The target is a cyanobacterial rhodanese domain-containing protein: MTNNLFSSISHHQPSIEAESDVHVIKSRLEWGEPAFTILDVRDRSIYNEGHIMGAMSMPIDGLADRAGSSLDHKRDIYVYGMNEEQTTQAAQTLRSAGFFNVSKIKGGFGAWKAIGGATEGIIEALTLPGADDYNVVSRIQNHLEHQQK

The starting design is a 71-residue minibinder: QLSESDLYKIIRDVVRKVYRQFKEDIKDEEFLRISVANQSKNILRNRYPNLPLSEQELDDRIKEYYEEFAQ

In silico complex, binder last:
């Protein structure tokens, strides 16, 4: 009896769990694995303040269309929002749009910080040891939000 | 500890690996460029936490190598 008959028809099998501990993602990065995307579905202004290093901003409004135009449906996606409710809504939205490999990041940005995961953002850059406000802000300003003055 | 040759090999190899994987999965060219840069930096900082480069220096090298592979 083949357990994967439906998976064979789709030509895809789930490659990641529906929900992942932040250590899973950190381990993939430590092994140098390139084949996943982290999506931050919070408001862009909150993303700009601080986010998981390497996460792409894709706010939940319009998520299905933007993800569908940007990413192949087979790509591993780790997603987090402001809270469990928003994260669950985002995962459901992506799955309904045809993304097969979607995983919620358990505990979101807070859990990532708790294990010492690398972060980016205006507020996160200001808390780095030895960071100069203007030095960091000018680099971030070119790609994120207006200067923090 | 790390020579310029070591830095070149480490960074370029990561950018190449990420680019090759991402171009199969990412449709939008601007999203591809940003995604490769972000993921490359993320991998480099997590796997090689002692790279003696500022954020700007690392960003500049990643951009250079991305442009090389995207041609």
């Amino acid at each position: 009896m083949t357990n994967n008959l439906f998976s064979s028809i789709s030509h895809h099998q789930p490659s990641i769990e529906a929900e992942s501990d932040v250590h899973v993602i950190k381990s993939r990065l430590e092994w140098g694995e390139p084949a996943f995307t982290i999506l931050d579905v919070r408001d862009r202004s909150i993303y700009n303040e601080g986010h998981i290093m390497g996460a792409m901003s894709m706010p939940i409004d319009g998520l299905a269309d933007r993800a569908g135009s940007s990413l192949d449906h087979k790509r591993d996606i780790y997603v987090y929002g402001m809270n469990e409710e928003q994260t669950t809504q985002a995962a459901q939205t992506l799955r309904s749009a045809g993304f097969f490999n979607v995983s919620k990041i358990k505990g979101g940005f807070g859990a990532w910080k708790a294990i010492g995961g690398a972060t980016e953002g205006i507020i996160e850059a200001l808390t780095l040891p030895g960071a100069d406000d203007y030095n960091v802000v000018s680099r971030i300003q070119n790609h994120l939000e207006h200067q923090q003055k | 500890q790390l020579s310029e040759s070591d830095l070149y090999k480490i960074i370029r190899d990561v950018v190449r690996k990420v680019y090759r994987q991402f171009k199969e999965d990412i449709k939008d060219e601007e999203f591809l460029r940003i995604s490769v840069a972000n993921q490359s930096k993320n991998i480099l900082r997590n796997r090689y936490p002692n790279l003696p480069l500022s954020e700007q220096e690392l960003d500049d090298r990643i951009k250079e190598y991305y442009e090389e592979f995207a041609q």

The binder's first two helices and their connecting loop lie across the target's surface around Leu29, Pro34, Met53, Met56, Leu71 and Arg75. All structures and outcomes here are a model's predictions, unverified by experiment. Substitutions are in the binder, and each design is compared with the baseline, the best so far.

Q: Binder Asn46, on helix 2, hydrogen-bonds to target Lys26 and touches Leu29 and Glu30. What happens to predicted binding with N46M?

A: It improves greatly. Methionine gives up the hydrogen bond but packs against all three residues, suggesting that this patch prefers a flexible, nonpolar chain. N46M enters the baseline.

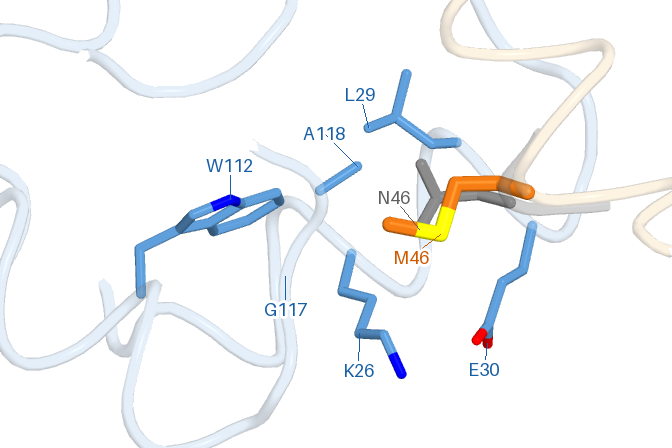
N46M near target Lys26, Leu29 and Glu30, with the old side chain gray, the new one orange and target residues blue. Here and below, any dashes link polar atoms that lie close in one sampled model; the text follows the consensus of the predictions, so the two can differ.

Q: Binder Phe31 rests against target Thr37, Met56, Met58, Ser70 and Leu71. Binder Asn38 touches target Gly54, Gln39 bonds to the target backbone, and Lys63 has no steady partner. Is F31L/N38F/Q39N/K63L predicted to hold on more tightly?

A: Seemingly not; its grip loosens sharply. No reliable pose emerges, so the responsible substitution is unknown.

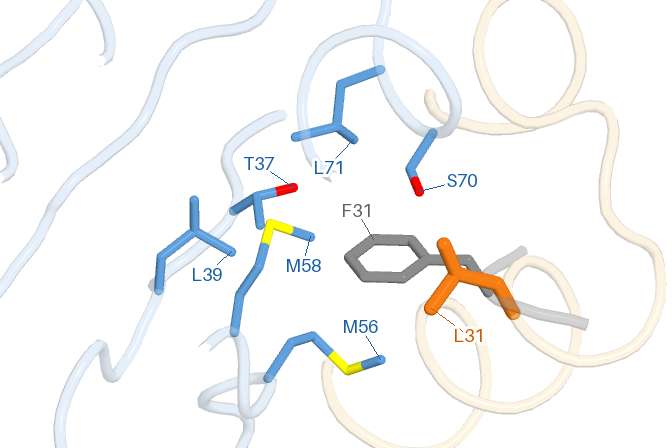
F31L, overlaid on the baseline pose, near target Met56, Met58 and Leu71.

Q: Comment on whether F31W alone, in that same largely nonpolar pocket, favours or disfavours predicted binding.

A: It strongly disfavours binding. The model cannot place the binder with confidence; tryptophan's double ring may be too bulky.

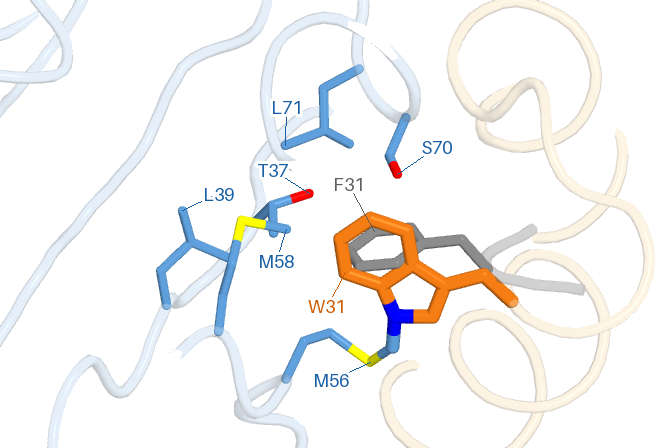
F31W near target Thr37, Met56, Met58 and Leu71.

Q: Binder Gln21 touches target Pro34, Asp25 pairs with target Lys74 and Arg75, Lys27 lies along target Ser70 and Leu71, and Asn42 meets target Leu29 and Met53. Up, down, or flat: predicted binding after Q21N/D25E/K27Y/N42G?

A: Up, by a lot. Asn21 hydrogen-bonds to target Arg75, Glu25 keeps that arginine's salt bridge, and Tyr27 adds packing and a hydrogen bond with target Asp72. Tiny Gly42 may let helix 2 settle differently: the pose shifts, and binder Asn38 bonds to target Tyr47 and the Ala55 backbone. All four join the baseline, with no way to divide the credit.

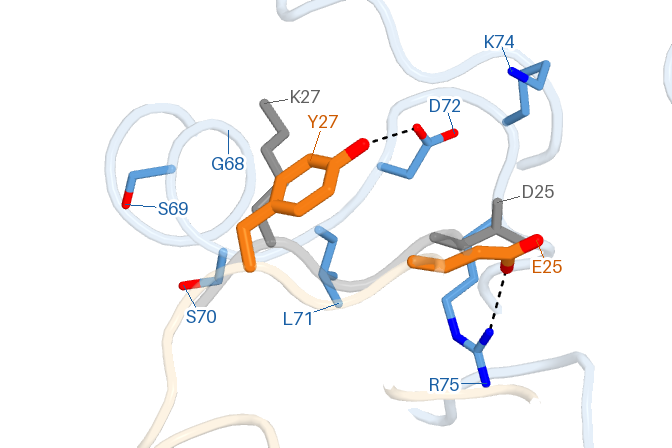
K27Y and D25E near target Ser70, Asp72 and Arg75.

Q: Binder Ile26 touches target Leu71, Lys41 pairs with target Glu120, Ile43 meets target Leu29 and Gly32, and Asp60 has no steady contact. Does I26L/K41M/I43L/D60A leave predicted affinity intact?

A: No, it drops steeply. Both leucines keep the old partners, but uncharged Met41 loses the salt bridge, one possible contributor.

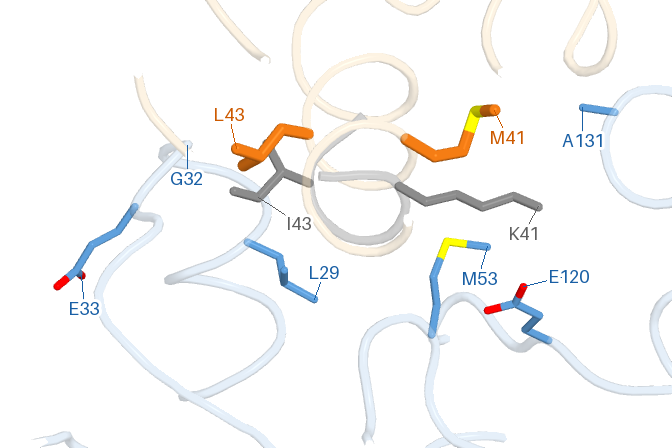
I43L and K41M near target Leu29, Gly32 and Glu120.

Q: Binder Lys17 bonds to the target's Gly32 backbone, Phe22 packs against target Pro34 and Arg75, Asp28 touches target Ser70, and Asp60 remains free. What happens to modelled binding with K17Q/F22E/D28Y/D60G?

A: It gets much weaker. Glu22 pairs with target Arg75, but the pose shifts, Gln17 loses contact and binder Asn21 no longer bonds to the arginine. Those losses may outweigh the new salt bridge.

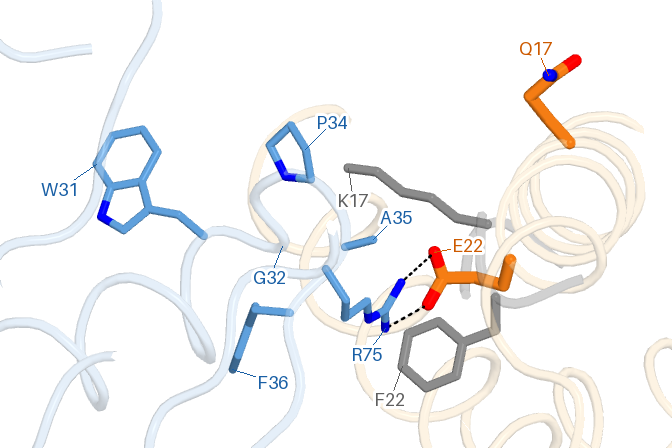
F22E and K17Q near target Gly32, Pro34 and Arg75.

Q: Binder Phe31 sits among target Met56, Met58, Ser70 and Leu71. Is F31Y predicted to hold on more tightly?

A: Seemingly not; its grip loosens greatly. Tyrosine hydrogen-bonds to target Arg66 but leaves Ser70 and Leu71. As with tryptophan, the pocket seems intolerant of additions to the plain ring.

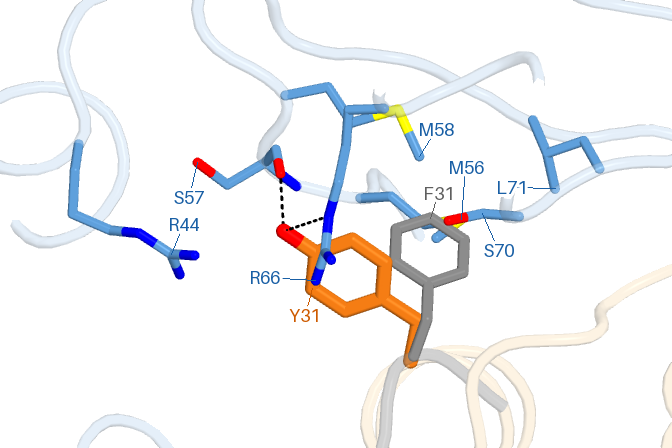
F31Y near target Met56, Met58, Arg66 and Leu71.

Q: Binder Phe22, on helix 1, lies against target Pro34 and Arg75. Comment on whether F22G favours or disfavours predicted binding.

A: It does neither, so the baseline stays. Glycine only grazes the arginine, while binder Val18 picks up contact with target Pro34. The ring apparently contributes little that neighbours cannot replace.

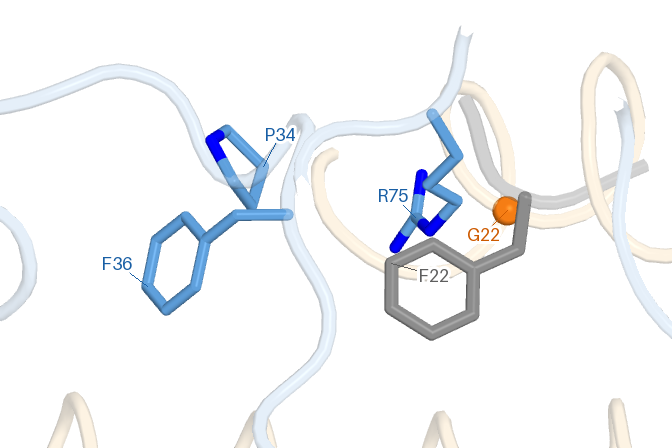
F22G near target Pro34, Phe36 and Arg75.

Q: Binder Phe22 and Ile43 flank the target's Gly32–Pro34 stretch, while on helix 3 Asp59 nears target Glu120 and Asp60 has no partner. Up, down, or flat: predicted binding after F22Y/I43S/D59E/D60S?

A: Far down. Tyr22 bonds to target Arg75 and the Phe36 backbone, but small Ser43 loses most of its packing, and binder Asn38 loses its bonds to target Tyr47 and Ala55. Tyrosine's own effect cannot be separated out.

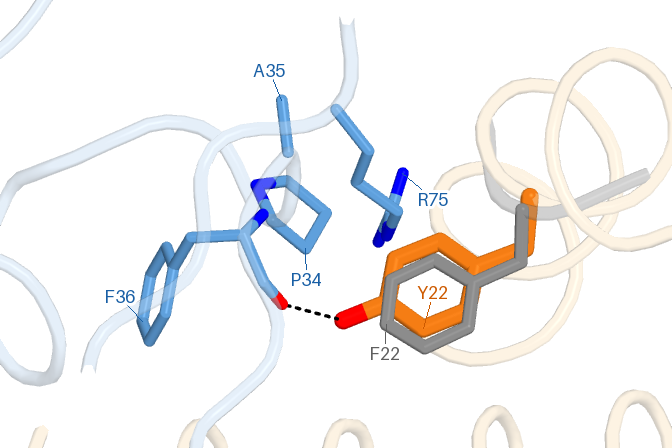
F22Y near target Pro34, Phe36 and Arg75.

Q: Binder Asn21 bonds to target Arg75, Ile34 touches target Met56, Lys41 pairs with target Glu120, and Arg47 bonds to the target's Trp31 backbone. Does N21A/I34P/K41R/R47W leave predicted affinity intact?

A: No, it drops heavily. The pose shifts and Ala21 cannot bond to the arginine, although Arg41 keeps the salt bridge and Trp47 bonds to the target's Glu30 backbone. Proline may also distort helix 2.

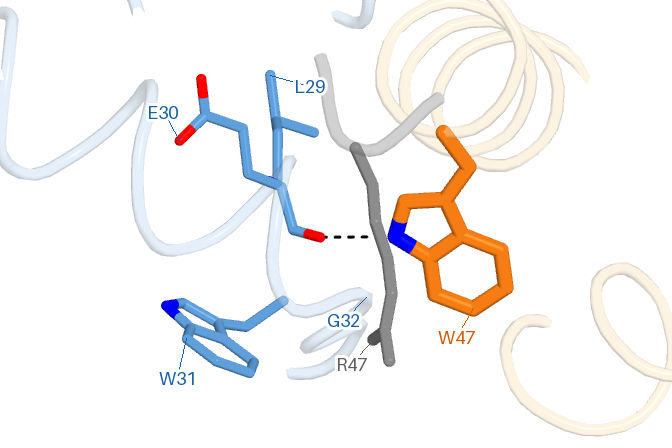
R47W near target Glu30, Trp31 and Gly32.

Q: Binder Phe22 still only packs against target Pro34 and Arg75. What happens to predicted binding with F22H?

A: It improves. Histidine hydrogen-bonds to both the Pro34 backbone and Arg75. Since removing the ring cost little, the gain probably comes from these particular bonds, made by a compact polar ring. F22H enters the baseline.

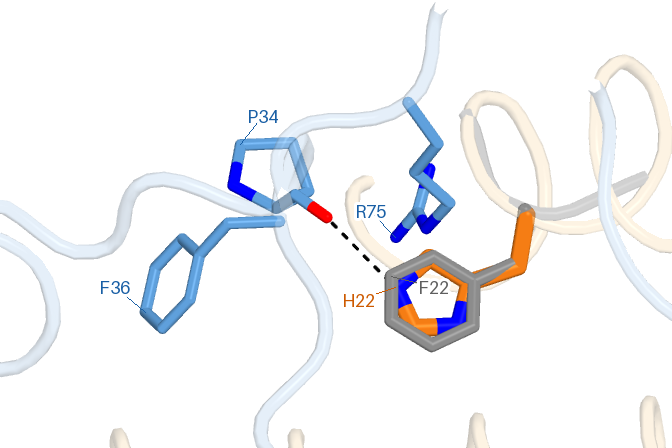
F22H near target Pro34, Phe36 and Arg75.

Q: Binder Glu25 and Lys41 form salt bridges with target Arg75 and Glu120, while binder Ile43 and Arg47 meet the target's Leu29–Gly32 stretch. Is E25Y/K41D/I43P/R47Q predicted to hold on more tightly?

A: Seemingly not; its grip is far looser, with no dependable pose. Removing both charge pairs, placing an acid near target Glu120 and putting proline in a helix could each contribute.

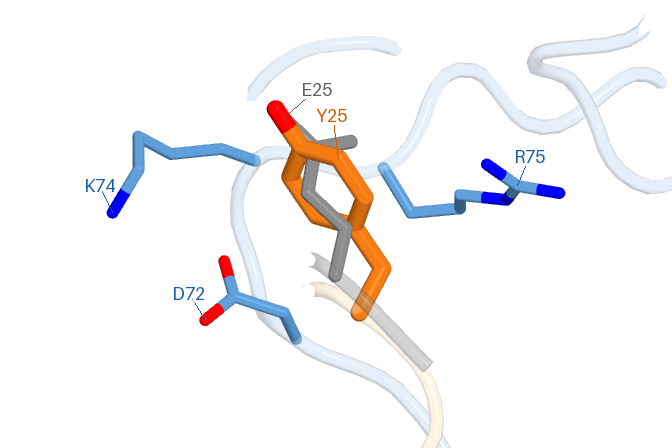
E25Y near target Asp72, Lys74 and Arg75.

Q: Binder Val18 touches target Pro34, Asp28 touches target Ser70, and Arg47 meets target Glu30 and Trp31. Binder Met46 now reaches target Lys26, Leu29, Trp112, Gly117 and Ala118. Comment on whether V18A/D28A/M46L/R47W favours or disfavours predicted binding.

A: It strongly disfavours binding. The binder's placement becomes uncertain. Branched leucine may lack methionine's reach, but it is not tested alone.

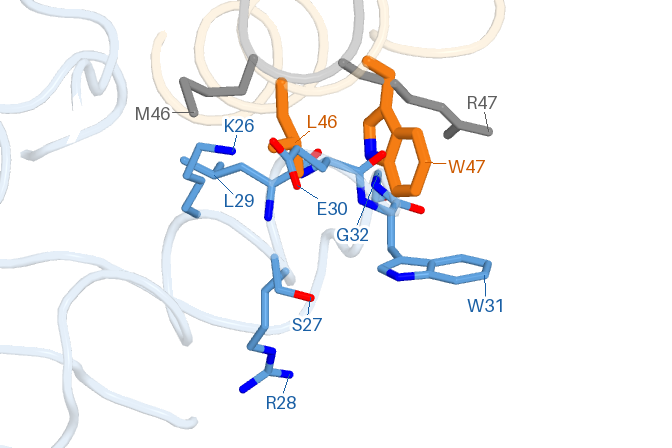
M46L and R47W, overlaid on the baseline pose, near target Lys26, Leu29 and Glu30.

Q: Ile26, in the binder's loop, packs against target Leu71. Up, down, or flat: predicted binding after I26L?

A: Down, sharply. Leucine also reaches target Arg75, but the pose shifts and binder His22 loses its bond to the target's Pro34 backbone. Isoleucine's branching may help seat the loop, and this substitution could also account for the I26L/K41M/I43L/D60A result.

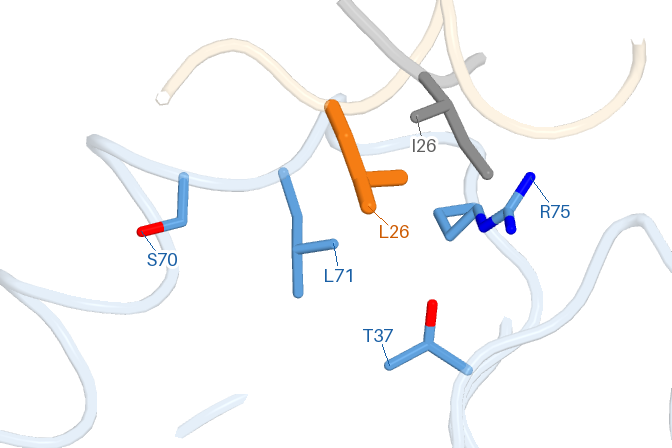
I26L near target Ser70, Leu71 and Arg75.

Q: Binder Asn21 touches target Pro34 and Ala35 and bonds to Arg75. Does N21Q, restoring the starting residue, leave predicted affinity intact?

A: No, it drops substantially. Glutamine keeps the same partners, so the contacts do not explain the loss. Its extra length may fit less comfortably.

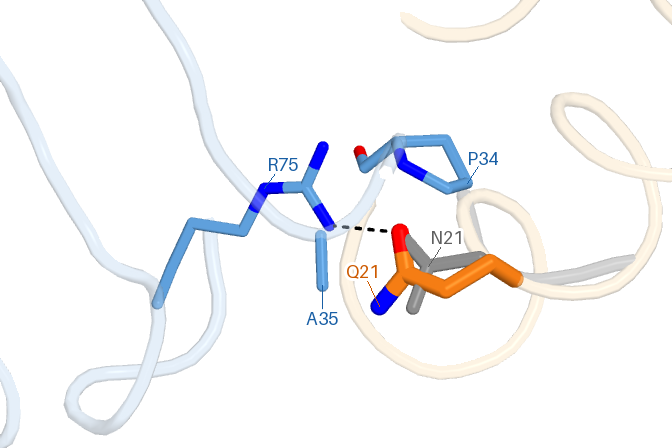
N21Q, with the old binder overlaid on the new pose, near target Pro34, Ala35 and Arg75.

Q: Binder Val18 and Asn21 touch target Pro34, Glu25 pairs with target Arg75, and Arg47 meets target Glu30 and Trp31. What happens to modelled binding with V18I/N21Q/E25H/R47I?

A: It gets much weaker. The pose shifts, His25 bonds to target Asp72 but lacks the salt bridge, and Ile47 loses contact. N21Q is costly alone, so the others' shares are unclear.

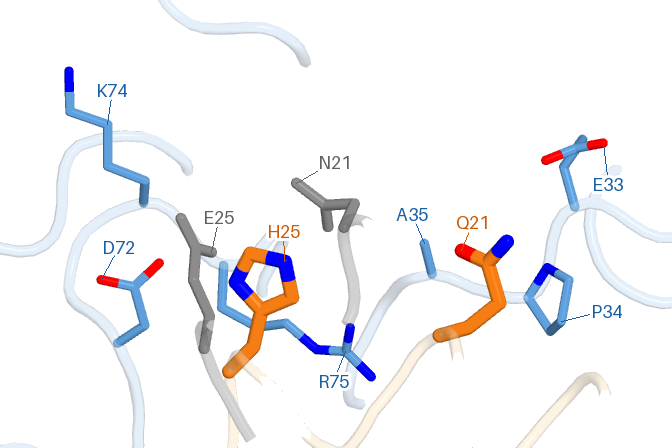
E25H and N21Q near target Pro34, Asp72 and Arg75.

The best design, Q21N/F22H/D25E/K27Y/N42G/N46M, is predicted to bind far better than the start, with a confidently modelled interface: QLSESDLYKIIRDVVRKVYRNHKEEIYDEEFLRISVANQSKGILRMRYPNLPLSEQELDDRIKEYYEEFAQ

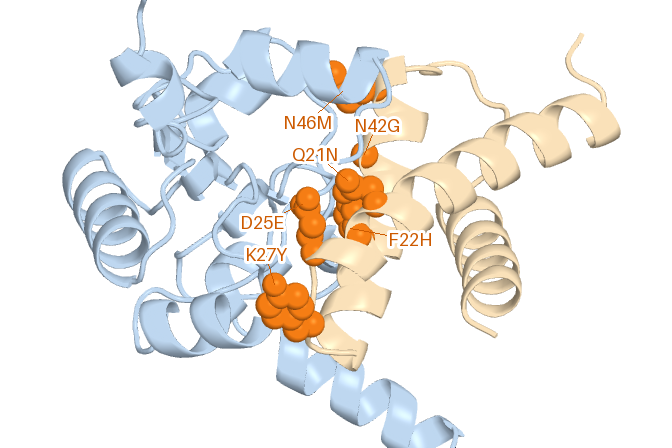
The final complex, with the target pale blue, the binder pale orange and side chains that differ from the start as orange spheres.

The predictions favour two nonpolar anchors on the binder: phenylalanine at 31, against target Met56, Met58 and Leu71, and methionine at 46, reaching target Leu29 and Trp112. They also favour compact hydrogen-bonding side chains, Asn21 and His22, facing target Arg75, and isoleucine at loop position 26. Binder Glu25, Tyr27 and Gly42 are supported only as part of a group. Binder Lys17, Asn38, Gln39 and Arg47 bond to the target backbone, and Lys41 pairs with target Glu120, though none is tested alone.

The predictions argue against larger rings at binder position 31, leucine at 26 and glutamine at 21, and less directly against helix prolines or lost salt bridges. On this surface, even a chemically similar side chain can bring a large predicted loss.